The surface this nanobody covers is mostly helical, a patch of leucine and isoleucine side chains beside a run of acidic residues. It belongs to the late promoter transcription accessory protein from Caudoviricetes, the tailed phages.

Here is the target sequence: MILKQLVEISSTLQCSLFEAASIYCEEHDLEQEAFVQILDKHVLDQIRNSAVQDRKVRKCIQEPTATLF

And here is the starting binder: AVQLQASGGGFVQPGGSLRLSCAASGFPAGGGYMNWFRQAPGKEREFVSEIRLRKGTTYYADSVKGRFTISRDNSKNTVYLQMNSLRAEDTATYYCAKIFRGRGSDSPYIYWGQGTQVTVSS

Numbering runs sequentially along each chain, not by an antibody scheme. Every structure and every effect on binding comes from computation, not measurement.

We begin with three replacements in the binder: Pro28 to Leu and Gly31 to Ile in CDR1, and Gly102 to Leu in CDR3. The proline rests on target Ile9 and Thr12, Gly31 grazes target Glu27, and Gly102 skims target Ser22, Ile23 and Glu26. This design outperforms the start in silico and becomes the running best. In a shifted pose, Leu28 meets target Glu8 and Ile9, Ile31 lies against Glu27, and Leu102 covers Glu19, Ser22 and Ile23. The larger side chains probably bury more surface, though we cannot divide the credit here.

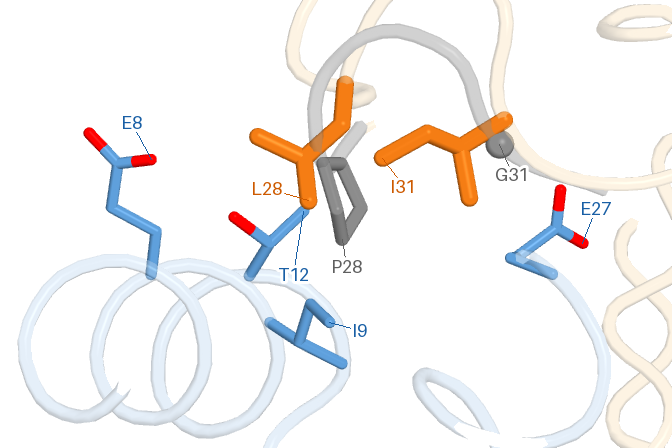
Pro28 to Leu and Gly31 to Ile near target Glu8, Ile9, Thr12 and Glu27, with old side chains gray, new ones orange and target residues blue. Each close-up shows one of several predicted models, with close polar atoms joined by dashes; a bond that most other predictions lack is treated as absent in the text.

Next come Gly32 to Lys and Tyr109 to Trp. The glycine's backbone hydrogen-bonds to target Glu27, while the CDR3 tyrosine touches target Cys15 and Cys60 and hydrogen-bonds to Glu19. The calculation strongly disfavors the pair. No reliable pose emerges, so either replacement could be responsible.

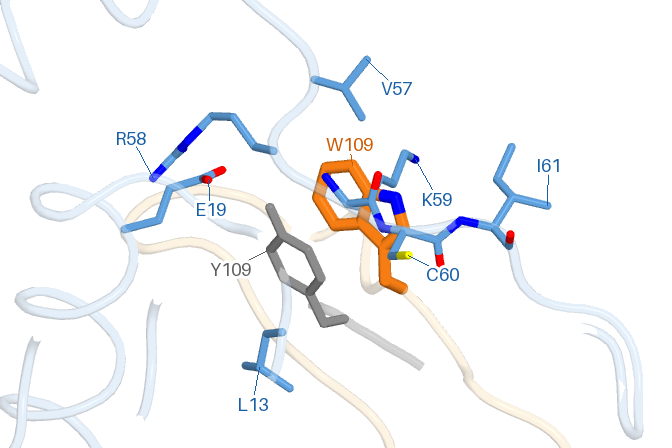
Tyr109 to Trp, overlaid on the earlier pose near target Leu13, Glu19 and Cys60.

Now take Gly30 to Leu, Leu102 to Glu and Tyr109 to Glu. Gly30 only brushes target Glu27, and the other two both lean on target Glu19. This design underperforms badly in silico. Its placement is uncertain, but new carboxylates beside Glu19 would plausibly be repelled.

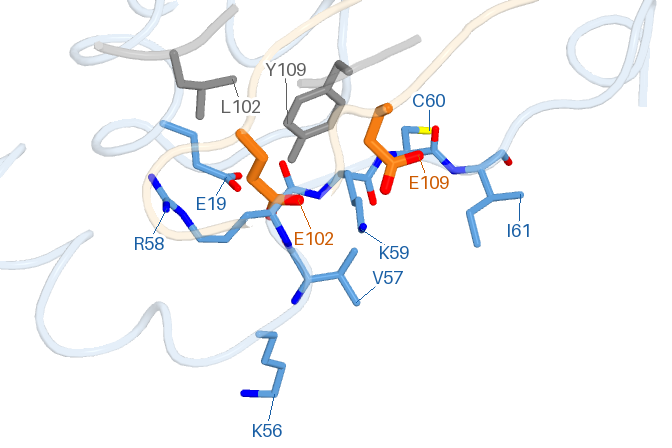
Tyr109 to Glu and Leu102 to Glu, overlaid on the earlier pose near target Glu19 and Cys60.

What about Tyr109 to Trp alone, at that site by target Cys15, Glu19 and Cys60? The calculation is essentially indifferent, and the tyrosine stays. Tryptophan reaches target Leu13, Cys15, Glu19 and Ile23, but the hydrogen bond to Glu19 goes, along with some contacts elsewhere, so gains and losses may cancel. That points to Lys32 as the likely trouble in the earlier pair.

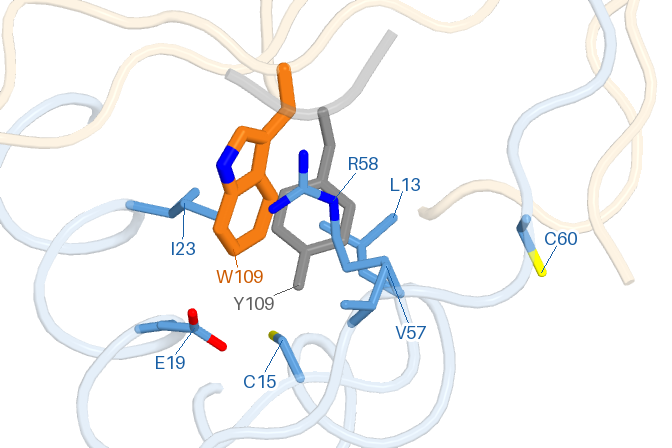
Tyr109 to Trp among target Leu13, Cys15, Glu19 and Ile23.

Another design combines Arg52 to His, Arg103 to Gly and Tyr109 to Val. Arg52, in CDR2, pairs with target Asp29 and hydrogen-bonds to the Glu26 backbone. Arg103, in CDR3, forms salt bridges with target Glu26, Asp29 and Glu31, and Tyr109 bonds to Glu19. The set is computed to be very unfavorable. There is no dependable structure to inspect, but stripping positive charge from this acidic site is a likely cause.

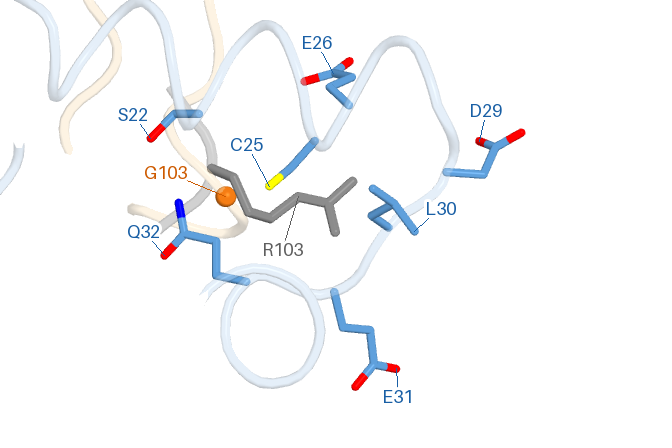
Arg103 to Gly beside target Glu26, Asp29 and Glu31.

Consider Arg103 to Pro by itself. Besides its salt bridges, the arginine hydrogen-bonds to the backbone of target Leu30 and makes a backbone-to-backbone bond with target Ser22. In silico, this underperforms by a wide margin, with no trustworthy pose. Proline has neither a charge nor a backbone NH, and it restricts the loop, any of which could matter.

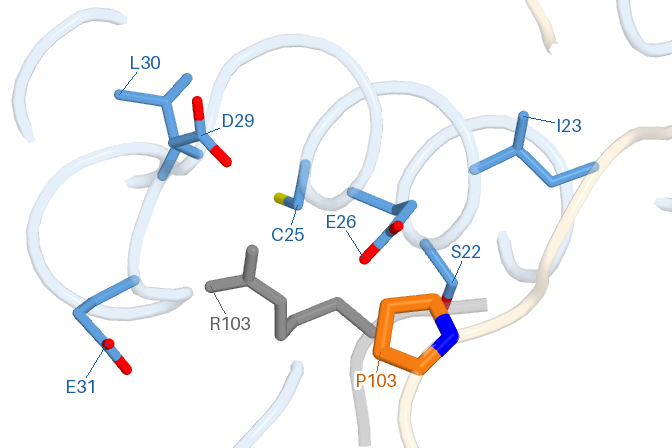
Arg103 to Pro near target Ser22, Glu26 and Leu30.

We turn to Ile31 to Arg, Arg54 to Thr and Tyr111 to Trp, one in each CDR. Ile31 contacts target Glu27, Arg54 bonds to that residue's backbone and rests on target His28, and Tyr111 touches target Leu13. The combination is heavily disfavored by the calculation. With no credible complex, the contacts cannot tell us which replacement is responsible.

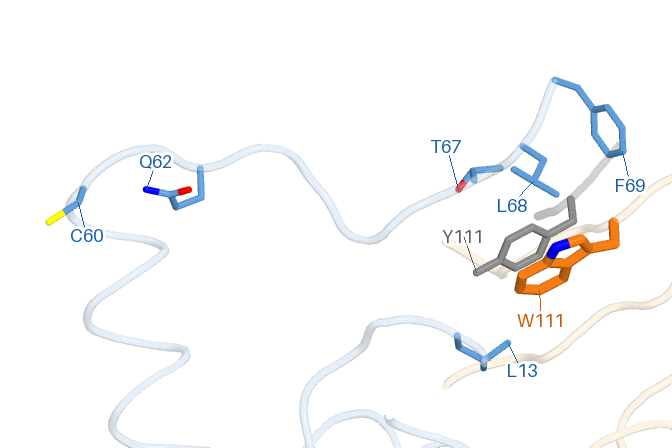
Tyr111 to Trp near target Leu13, Cys60 and Gln62.

Tyr111 to His changes just that contact with target Leu13. The design performs about the same in silico, and the running best stands. The pose shifts and histidine finds no lasting partner, which suggests that the tyrosine's contact contributes little.

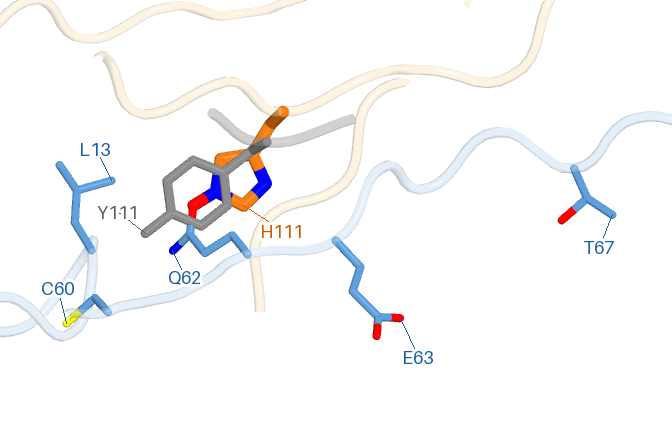
Tyr111 to His near target Leu13, Cys60 and Gln62.

With Arg103 to Asn, we return to the residue bridging target Glu26, Asp29 and Glu31. This replacement is computed to be unfavorable. Asparagine keeps the backbone bond to target Ser22 and still lies against Cys25 and Glu26, but it loses the salt bridges and the bond to Leu30. Arginine's charge and reach therefore seem to matter in their own right.

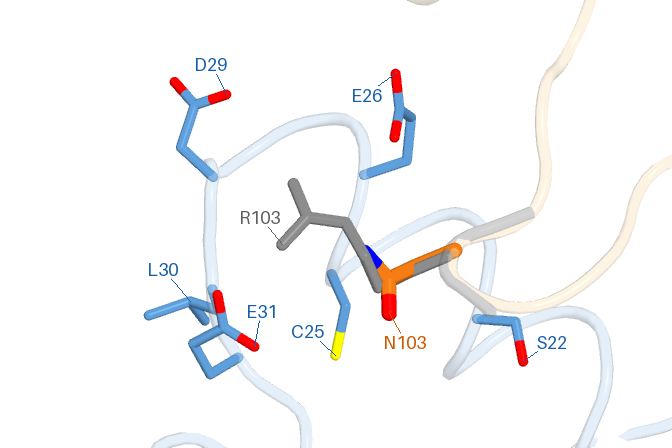
Arg103 to Asn beside target Ser22, Cys25, Glu26, Asp29 and Glu31.

Back in CDR1, Gly32 to Tyr alters the residue whose backbone bonds to target Glu27. The calculation disfavors it sharply and cannot place the binder with confidence. Taken with the lysine design, this suggests that the position has little room, or needs a backbone shape that glycine adopts easily.

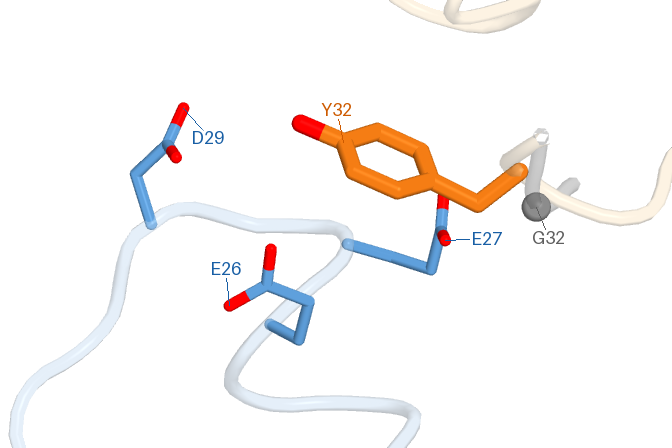
Gly32 to Tyr, overlaid on the earlier pose near target Glu26, Glu27 and Asp29.

One position along is Tyr33 to Arg, where the tyrosine hydrogen-bonds to target Glu26. The calculation favors it, and Arg33 joins the running best. The pose shifts and the hydrogen bond becomes a salt bridge, which probably suits such an acidic neighborhood better.

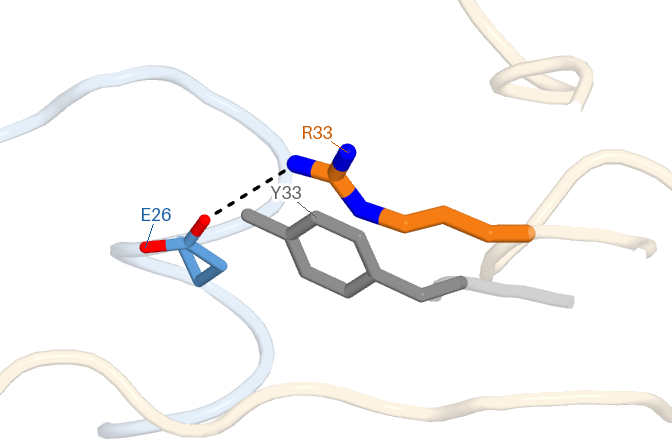
Tyr33 to Arg beside target Glu26.

Then we have Ile31 to Thr with Pro108 to Leu. The isoleucine sits against target Glu27, whereas the CDR3 proline has no consistent target contact. Together they are computed to be highly unfavorable, and the pose is unresolved. Lost packing or an altered loop shape could each explain it.

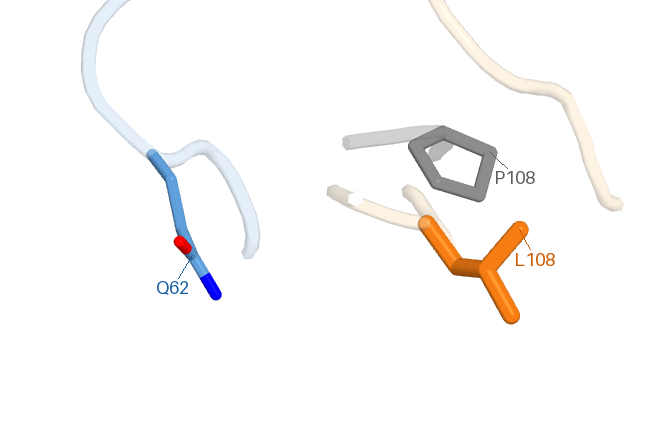
Pro108 to Leu near target Gln62.

Phe100 to Trp and Arg103 to Ile both fall in CDR3. The phenylalanine covers target Leu13 and Ile23, and the arginine now pairs with target Glu26 while touching Cys25 and Asp29. This design greatly underperforms the running best in silico and yields no convincing pose. Losing arginine fits the earlier setbacks at that position, so we cannot judge the tryptophan separately.

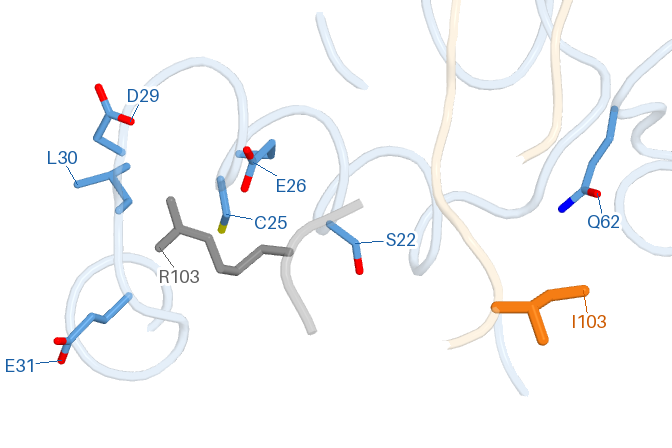
Arg103 to Ile, overlaid on the earlier pose near target Cys25, Glu26 and Asp29.

Phe27 to Asp replaces a CDR1 ring that only grazes target Glu8 and Thr12. It is computed to be favorable and is carried forward. Yet the aspartate sits close to the like charge of Glu8, so the contacts do not explain the gain.

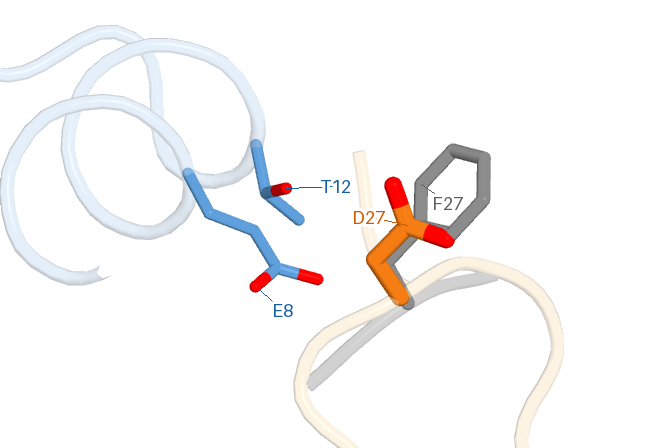
Phe27 to Asp near target Glu8 and Thr12.

Here is Ile31 to Thr on its own, again at the contact with target Glu27. The calculation strongly disfavors it. Threonine scarcely reaches Glu27, and although binder Arg54 and Tyr109 pick up contacts, they evidently do not compensate. Isoleucine's larger nonpolar surface appears important, and its loss may suffice to explain the earlier result with Pro108 to Leu.

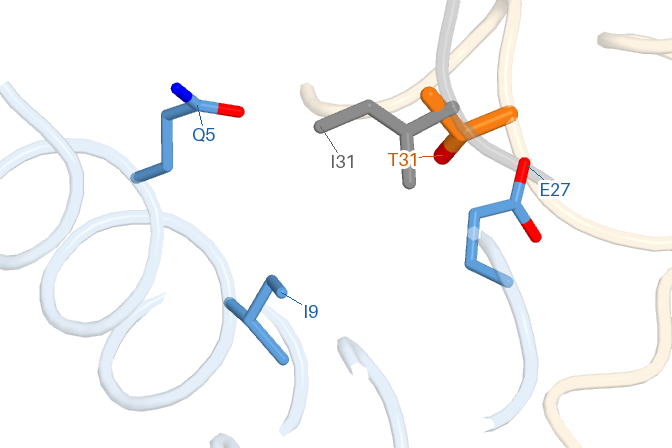
Ile31 to Thr near target Gln5, Ile9 and Glu27.

Now pair Phe100 to Tyr with Ile110 to Thr. The ring lies on target Leu13 and Ile23, while Ile110, also in CDR3, has no regular partner on the target. This design outperforms the running best in silico, and both replacements are kept. Tyrosine touches the same residues and threonine still makes no stable contact, so neither the cause nor the credit is clear.

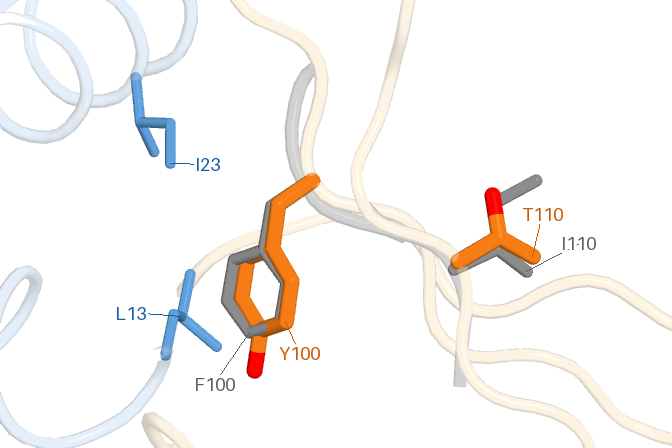
Phe100 to Tyr and Ile110 to Thr, with target Leu13 and Ile23.

Leu102 to Gly restores the starting residue where leucine contacts target Glu19, Ser22 and Ile23. The reversal is computed to be very unfavorable. Glycine makes a backbone hydrogen bond to target Glu26, and binder Arg54 and Arg101 gain contacts, but Tyr100 leaves target Ile23 and Arg103 loses its backbone bond to target Ser22. The leucine probably both covers the helix and holds its neighbors in place.

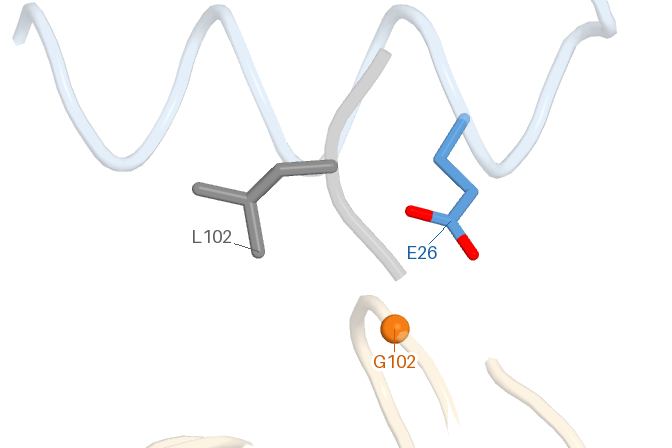
Leu102 to Gly near target Glu26, with the old binder overlaid on the new pose.

The best design overall therefore carries Asp27, Leu28, Ile31, Arg33, Tyr100, Leu102 and Thr110. It far outperforms the start in silico, and its interface is predicted with confidence.

Its sequence is: AVQLQASGGGFVQPGGSLRLSCAASGDLAGIGRMNWFRQAPGKEREFVSEIRLRKGTTYYADSVKGRFTISRDNSKNTVYLQMNSLRAEDTATYYCAKIYRLRGSDSPYTYWGQGTQVTVSS

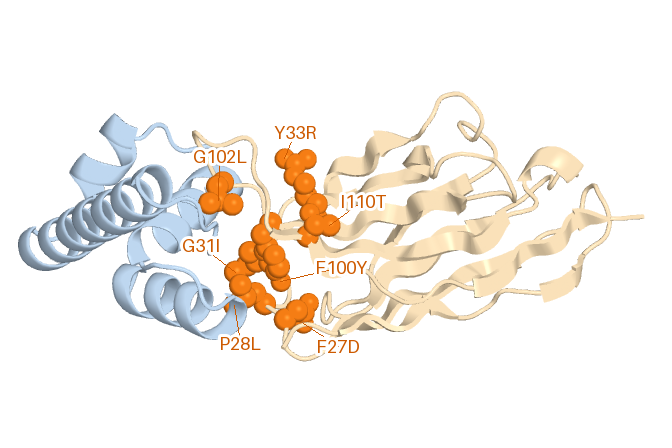
The whole final complex, with the target pale blue, the binder pale orange and side chains that differ from the start as orange spheres.

So what does this target want from a binder? The predictions favor positive charge facing its acidic stretch: binder Arg103 reaching target Glu26, Asp29 and Glu31, Arg33 at Glu26, and Arg52 and Lys55 at Asp29, though those two are never varied alone. They also favor substantial nonpolar side chains against the helices, most clearly binder Ile31 on target Glu27 and Leu102 on Glu19, Ser22 and Ile23. Binder Leu28 and an aromatic ring at position 100 complete the cover around target Leu13.

There is some latitude in the binder for tryptophan at 109 or histidine at 111. The predictions disfavor bulky replacements for Gly32, smaller side chains at 31 or 102, and giving up Arg103.